# Fitting a helical minibinder to an Enterobacter EAL domain

The surface covered by this binder was a mostly helical patch on an EAL domain-containing protein from Enterobacter, where leucines and aromatic rings lay among serines and other polar side chains. The binder was a minibinder of 65 residues that met the patch with two helices. All structures and binding outcomes described here came from computation, and none was measured.

Target sequence: MISALRFQPIFSVRQLNILGYEVLSQLKSSVDNEIYFSALDIPAHITLLDKQLTILNQLDDNEKYYINLPVSMLCNVTAIHFILSSLNKNIIIELQDPANLDKLNGFERMALMSNLHLIHSNGFEVWIDDLTPALLRVLSSFIFAFDGVKVDKNFFWQQLENPSLLRSFVYCSSLLTNNILIEGIETIEHYNIAIECGATHLQGYLWPEHHYTLPLVVG

Starting binder sequence: MLDDENEEISREVKEALLEELEERADDDDDDDEIEDAEDILQALENFEKRSRRMNRALRRAQRRQ

The predicted pose of the binder on its target:
Amino acid sequence: MISALRFQPIFSVRQLNILGYEVLSQLKSSVDNEIYFSALDIPAHITLLDKQLTILNQLDDNEKYYINLPVSMLCNVTAIHFILSSLNKNIIIELQDPANLDKLNGFERMALMSNLHLIHSNGFEVWIDDLTPALLRVLSSFIFAFDGVKVDKNFFWQQLENPSLLRSFVYCSSLLTNNILIEGIETIEHYNIAIECGATHLQGYLWPEHHYTLPLVVG
Amino acid sequence: MLDDENEEISREVKEALLEELEERADDDDDDDEIEDAEDILQALENFEKRSRRMNRALRRAQRRQ
Repeated sequence: MISALRFQPIFSVRQLNILGYEVLSQLKSSVDNEIYFSALDIPAHITLLDKQLTILNQLDDNEKYYINLPVSMLCNVTAIHFILSSLNKNIIIELQDPANLDKLNGFERMALMSNLHLIHSNGFEVWIDDLTPALLRVLSSFIFAFDGVKVDKNFFWQQLENPSLLRSFVYCSSLLTNNILIEGIETIEHYNIAIECGATHLQGYLWPEHHYTLPLVVG
Repeated sequence: MLDDENEEISREVKEALLEELEERADDDDDDDEIEDAEDILQALENFEKRSRRMNRALRRAQRRQ
């Protein structure tokens, strides 16, 4: 099902250099991405993650790799134990569907919090994807030290003509975590606005992604 | 972290958000931007409550010495 891995560079403003890559899976051309990924159950997600980590372990480097996990996996104790036993690279976990945080019952929220602390105790970072003002409000009630956030590109694009609200948003986000990544950087103008508003990391088409095509035999 | 400096910056940001809300209140077409500003303001207030709770705990620990 997976034909390649895609590596999207993440630029560090402080270091003025690429610090690592978000890892995405490329499907064979006959498969709809949204349908396929939205239908994955937990065992299938573990299988996908294991394939990604197996490939990453073959790379001889010390790069940081951002790996996406859904809230459902972060709430599953068995899944987290499998994942932690397999992580042996410099990995950052991205929570890919954070809107689902607001839909958790009390038991699920307790399991999530316990697993997030377990991930931290094993030396791994946790970042939040798709940050918007609504999600920031939700996260302001969480007692967990997230290691970074990725600002939603559609929200960023809406602020380009008058970035006053974006500046306030980035400041407020900095009260949650020190690492603020803005997505959707496609032009030098985007780059300048994002930095002026306080972004610490950037991602987007301004930095071309890399592809790693899987060999004919795919495990 | 530095309470006096953070309090000043938070006040300035809160004032900017309130000005944004006042300017847009006269324009019925700005509902999404009003909602975003309200969400950011609420988040800021929640973070301020958390900071005040931490500061009270630190003062309580100091008094036990």

Each round edited the parent sequence, meaning the best design up to that point, and compared the variant with it.

## Helix 1 along target S168 and Y171

Round 1 combined S10M with L17Q, and the variant came out far behind in the prediction. Binder S10 had formed a hydrogen bond with target Y171, while binder L17 had rested against target S168. The binder now adopted a different pose, in which M10 had no lasting partner and Q17 met target I188. Losing either the serine hydroxyl or the nonpolar leucine could have unseated helix 1, but their effects could not be separated.

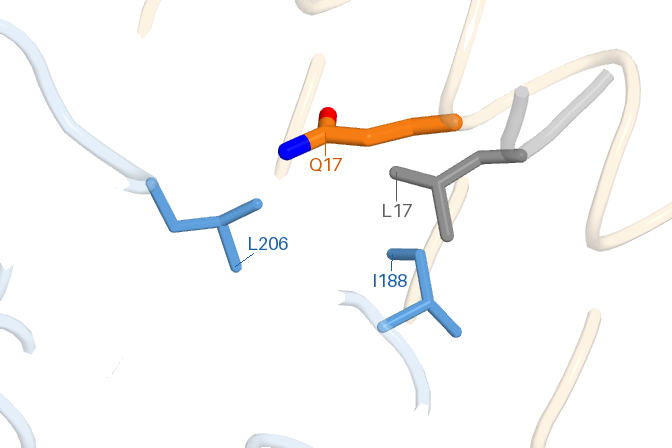
L17Q near target I188 and L206, with the old binder overlaid on the new pose, the old side chain in gray, the new one in orange and target residues in blue. Only one of the repeated predictions is pictured each time, with dashes for its possible hydrogen bonds; the text follows the consensus of the predictions, so the two can differ.

In round 2, L17Y alone was predicted to bind much more weakly. The pose changed again, and the binder's position 17 left target S168 for I188. Glutamine and tyrosine both reach farther than leucine and end in polar groups, so this position may have preferred a compact nonpolar side chain.

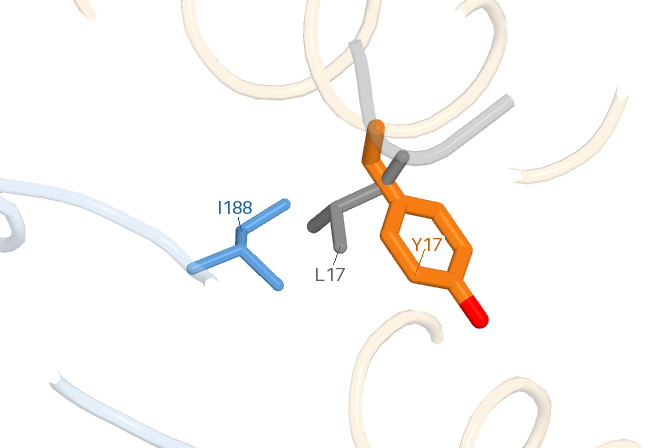
L17Y beside target I188, with the old binder overlaid on the new pose.

Round 3 tried I9M, which fell behind in the prediction. Binder I9 had leaned on the target's Y171, whereas M9 lay against target P208 in an altered pose. Both side chains are hydrophobic, which suggested that the branched shape of isoleucine suited the tyrosine better than flexible methionine did.

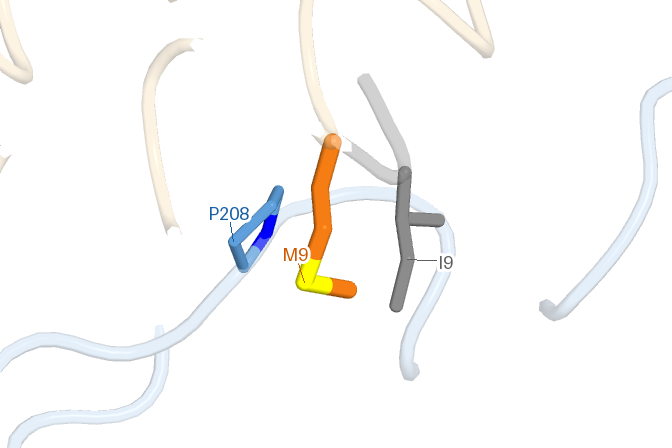
I9M beside target P208, with the old binder overlaid on the new pose.

## The target's P133 patch and the middle of helix 1

With I40D in round 4, predicted binding became far weaker. On helix 2, binder I40 had nestled among target P133, L165, F169 and C172, but the variant could not be placed reliably on the target. The likely cause was the cost of taking a charged carboxylate out of water and burying it among nonpolar groups.

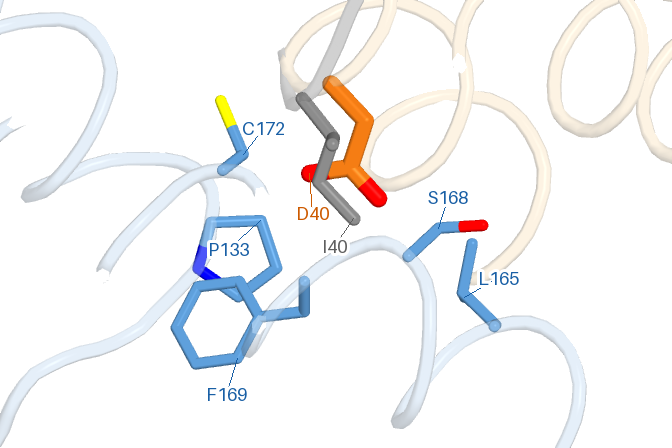
I40D overlaid on the parent's pose, among target P133, L165, S168, F169 and C172.

Round 5 paired V13I with D39Y and finished about level with the parent sequence in the prediction, so neither edit was kept. Binder I13 touched target S168 and Y171 just as valine had. Binder Y39 stayed against target P133, A134 and R137 but lacked the salt bridge that aspartate had made with R137. That charge pair therefore seemed dispensable, at least in this combination.

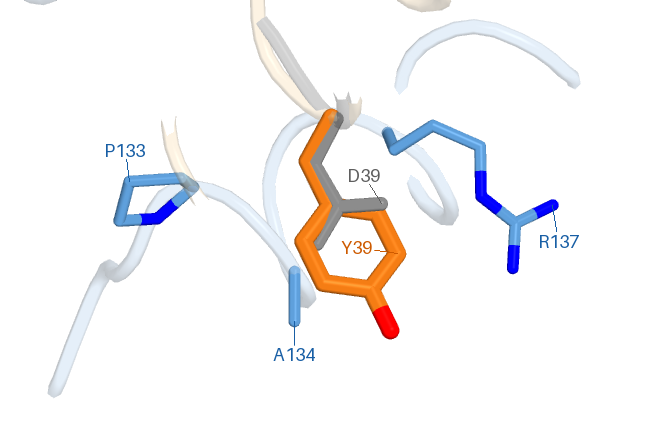
D39Y with target P133, A134 and R137.

I9M and V13F, made together in round 6, came out far behind in the prediction. The parent's I9 and V13 had both contacted target Y171, with V13 also reaching S168. In the variant's new pose, M9 found no consistent contact and F13 met target L206. The setback exceeded that of I9M alone, hinting that a phenyl ring was too bulky for position 13.

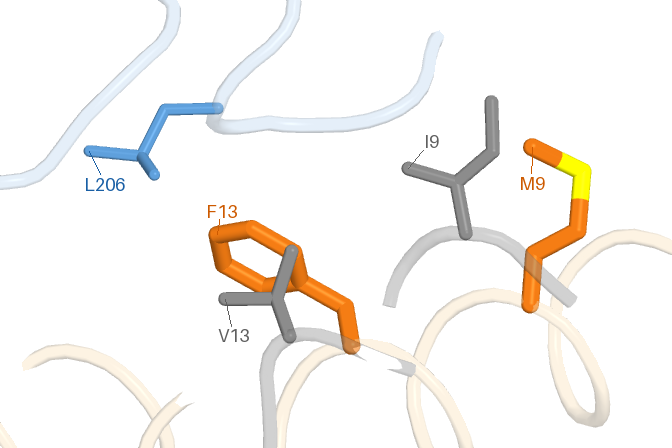
V13F and I9M with target L206, the old binder overlaid on the new pose.

Round 7 made the single edit D39E, and the variant was predicted to bind far more weakly. Binder D39 had sat against target P133 and A134 and paired with R137, yet with glutamate no dependable pose emerged. The contacts did not explain why one extra methylene cost so much when tyrosine had been tolerated. Keeping the charge was evidently no guarantee of keeping the fit.

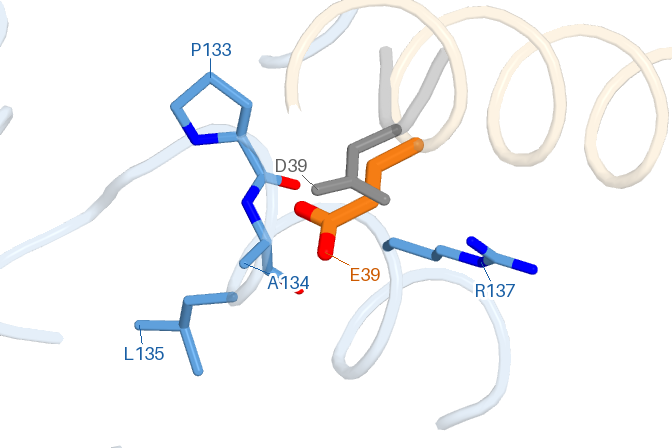
D39E overlaid on the parent's pose, near target P133, A134, L135 and R137.

## Both helices around target Y171, L136 and L165

Round 8 brought N6V and V13L, which left the prediction essentially unchanged and were not carried forward. Binder N6 had only grazed target Y171, and V6 made no stable contact, while L13 preserved the contacts with target S168 and Y171. Elsewhere, binder E20 gained a hydrogen bond to target S164, and binder S10 lost its bond to Y171. Together with round 5, this suggested that position 13 accepted several branched aliphatic side chains.

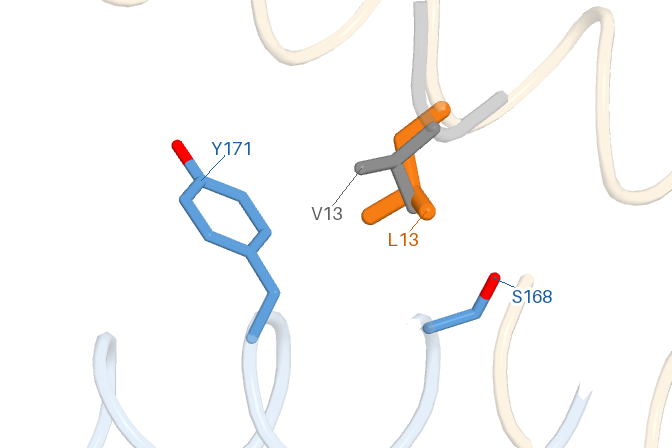
V13L with target S168 and Y171.

In round 9, A43N with L44R put the design far behind in the prediction. Binder A43 had fitted against target L136, and binder L44 had brushed target Y171, C172 and L175. The variant had no well-defined placement. Both edits brought larger, polar groups toward a largely nonpolar surface, so either might have been responsible.

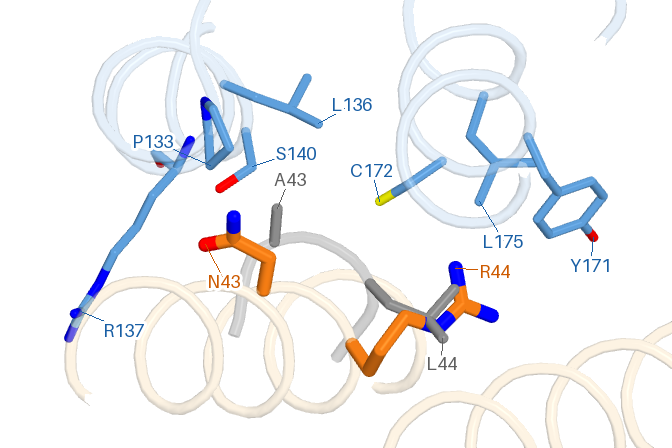
A43N and L44R overlaid on the parent's pose, with target residues including L136, Y171, C172 and L175.

Much weaker binding was also predicted for E20Y in round 10. Binder E20 had made only glancing contact with target S164 and L165, but the tyrosine variant could not be positioned with any certainty. Such light contacts offered no clear explanation for so large a loss.

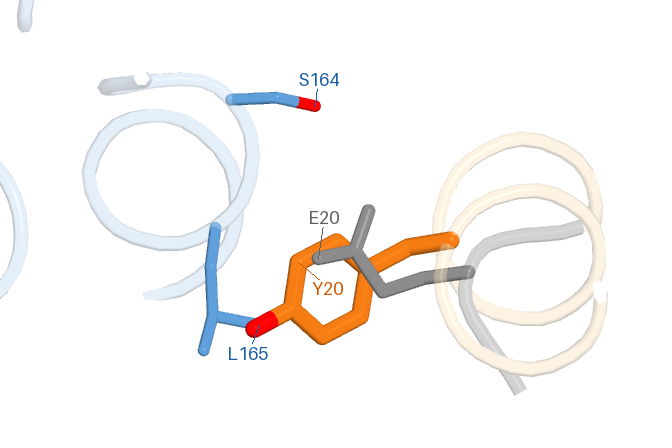
E20Y overlaid on the parent's pose, near target S164 and L165.

Round 11 tried N6R, which was predicted to bind more tightly. Where asparagine had scarcely reached target Y171, binder R6 made a backbone hydrogen bond with it and lay against target L175. Arginine carries its charge at the end of a long hydrocarbon stem, which may have covered a leucine that the shorter asparagine and valine could not reach. This variant became the parent sequence.

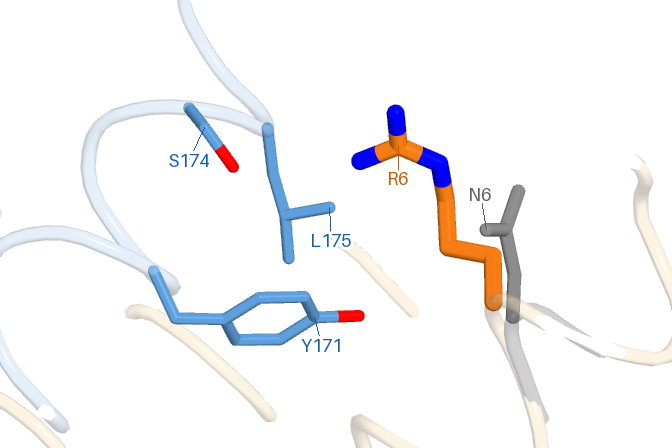
N6R with target Y171, S174 and L175.

Round 12 applied R6V and A43Y to the new parent sequence and came out far behind it in the prediction. The edits replaced the arginine that had engaged target Y171 and L175 and the alanine beside target L136, and no trustworthy pose remained. Valine at position 6 had been tolerated in round 8, so crowding by the tyrosine was a plausible cause, although A43Y was never tested alone.

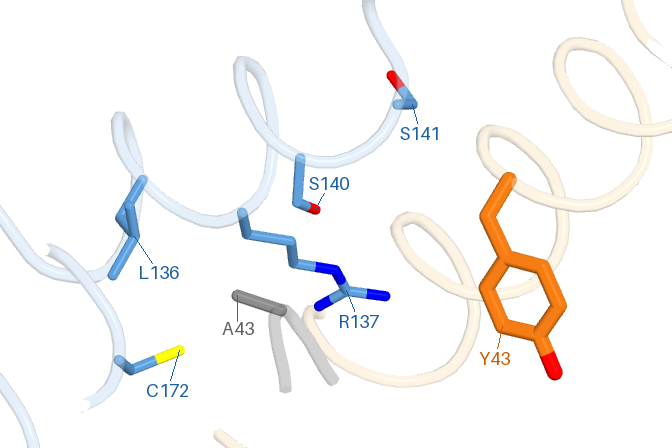
A43Y overlaid on the parent's pose, near target L136, R137, S140, S141 and C172.

## Helix 2 beside target F155 and L165

D36Y and A37L were combined in round 13, and the pair came out ahead in the prediction. In the parent, binder D36 had touched target P133 and F155. Y36 kept those neighbors, extended to target L165 and formed a hydrogen bond with target Q158. Binder L37 also settled against L165, which alanine had hardly reached.

Beyond the edited positions, binder E33 gained a hydrogen bond to target Q159 and binder L44 closed onto target C172, while binder E20 lost contact with L165. The larger side chains probably covered this nonpolar patch more fully, with the tyrosine hydroxyl suiting its polar rim. Neither edit could be credited alone, and both joined R6 in the parent sequence.

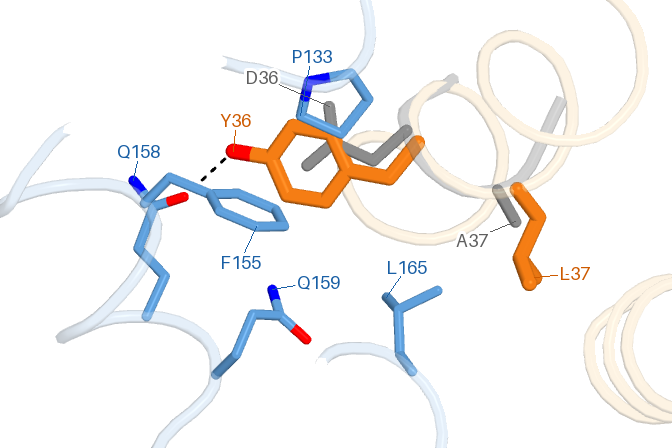
D36Y and A37L with target P133, F155, Q158, Q159 and L165.

## The target's leucines L175 and L136

In round 14, L2W made no appreciable difference to predicted binding and was not retained. Binder L2, in the loop ahead of helix 1, had lacked a regular partner. W2 reached target L175, but the backbone hydrogen bond between binder S10 and target Y171 disappeared. The gain and loss may have cancelled, or a contact from a loop near the chain's end may have been worth little.

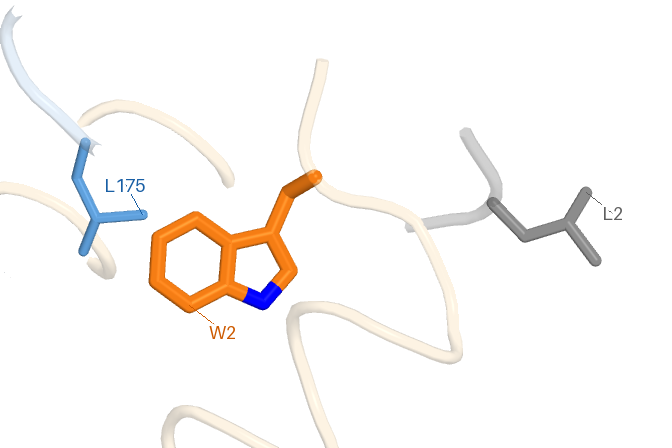
L2W beside target L175, with the old binder overlaid on the new pose.

Round 15 introduced A43S, which was predicted to bind more weakly, so alanine stayed. Binder S43 kept alanine's contact with target L136 and added a hydrogen bond to the backbone of target R137. That bond may not have repaid the cost of removing the hydroxyl from water. Every variant with a larger, more polar residue here had lost ground, consistent with a tight nonpolar site.

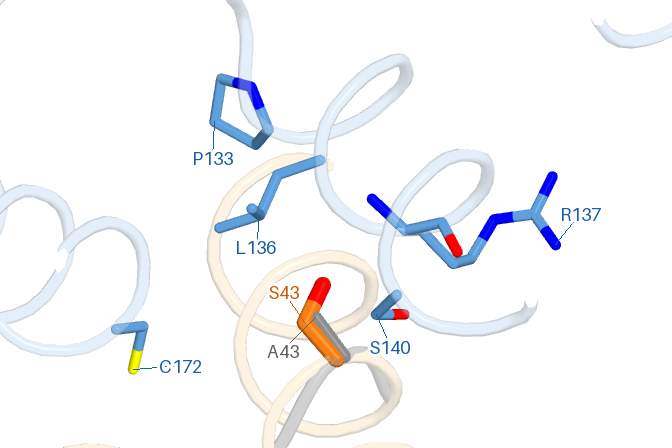
A43S with target P133, L136, R137, S140 and C172.

## The interface as a whole

The best design was the one from round 13, carrying N6R, D36Y and A37L. It was predicted to bind far more tightly than the starting binder, and its interface was modelled with confidence.

Final binder sequence: MLDDEREEISREVKEALLEELEERADDDDDDDEIEYLEDILQALENFEKRSRRMNRALRRAQRRQ

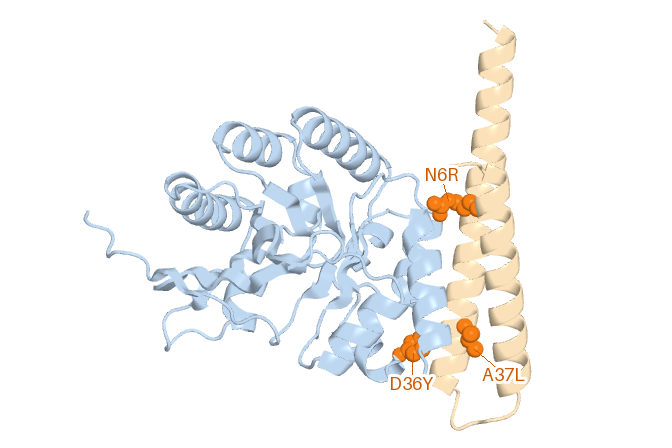
The whole final complex, with the target in pale blue, the binder in pale orange and the side chains changed by N6R, D36Y and A37L as orange spheres.

On helix 1, the predictions favored a row of binder side chains along target L175, Y171 and S168: a long arginine at 6, isoleucine at 9, a small serine at 10, valine or a similar branched residue at 13, and leucine at 17.

On helix 2, they favored a hydrophobic center, with I40 in the target's nonpolar cluster, a small alanine at 43 against target L136, and tyrosine at 36 paired with leucine at 37 over target L165. Binder L44 and the unedited F47 continued that surface. Around it, binder E20, E33, D39, N46 and R50 made polar links to target N162, Q159, R137, S140 and the backbone of F142, respectively.

The predictions argued against a negative charge at binder position 40, larger or polar residues at 43, methionine at 9, polar-tipped side chains at 17, tyrosine at 20, glutamate at 39 and probably an aromatic ring at 13. Overall, they favored preserving the snug center while longer side chains reached the nonpolar target surface beside it.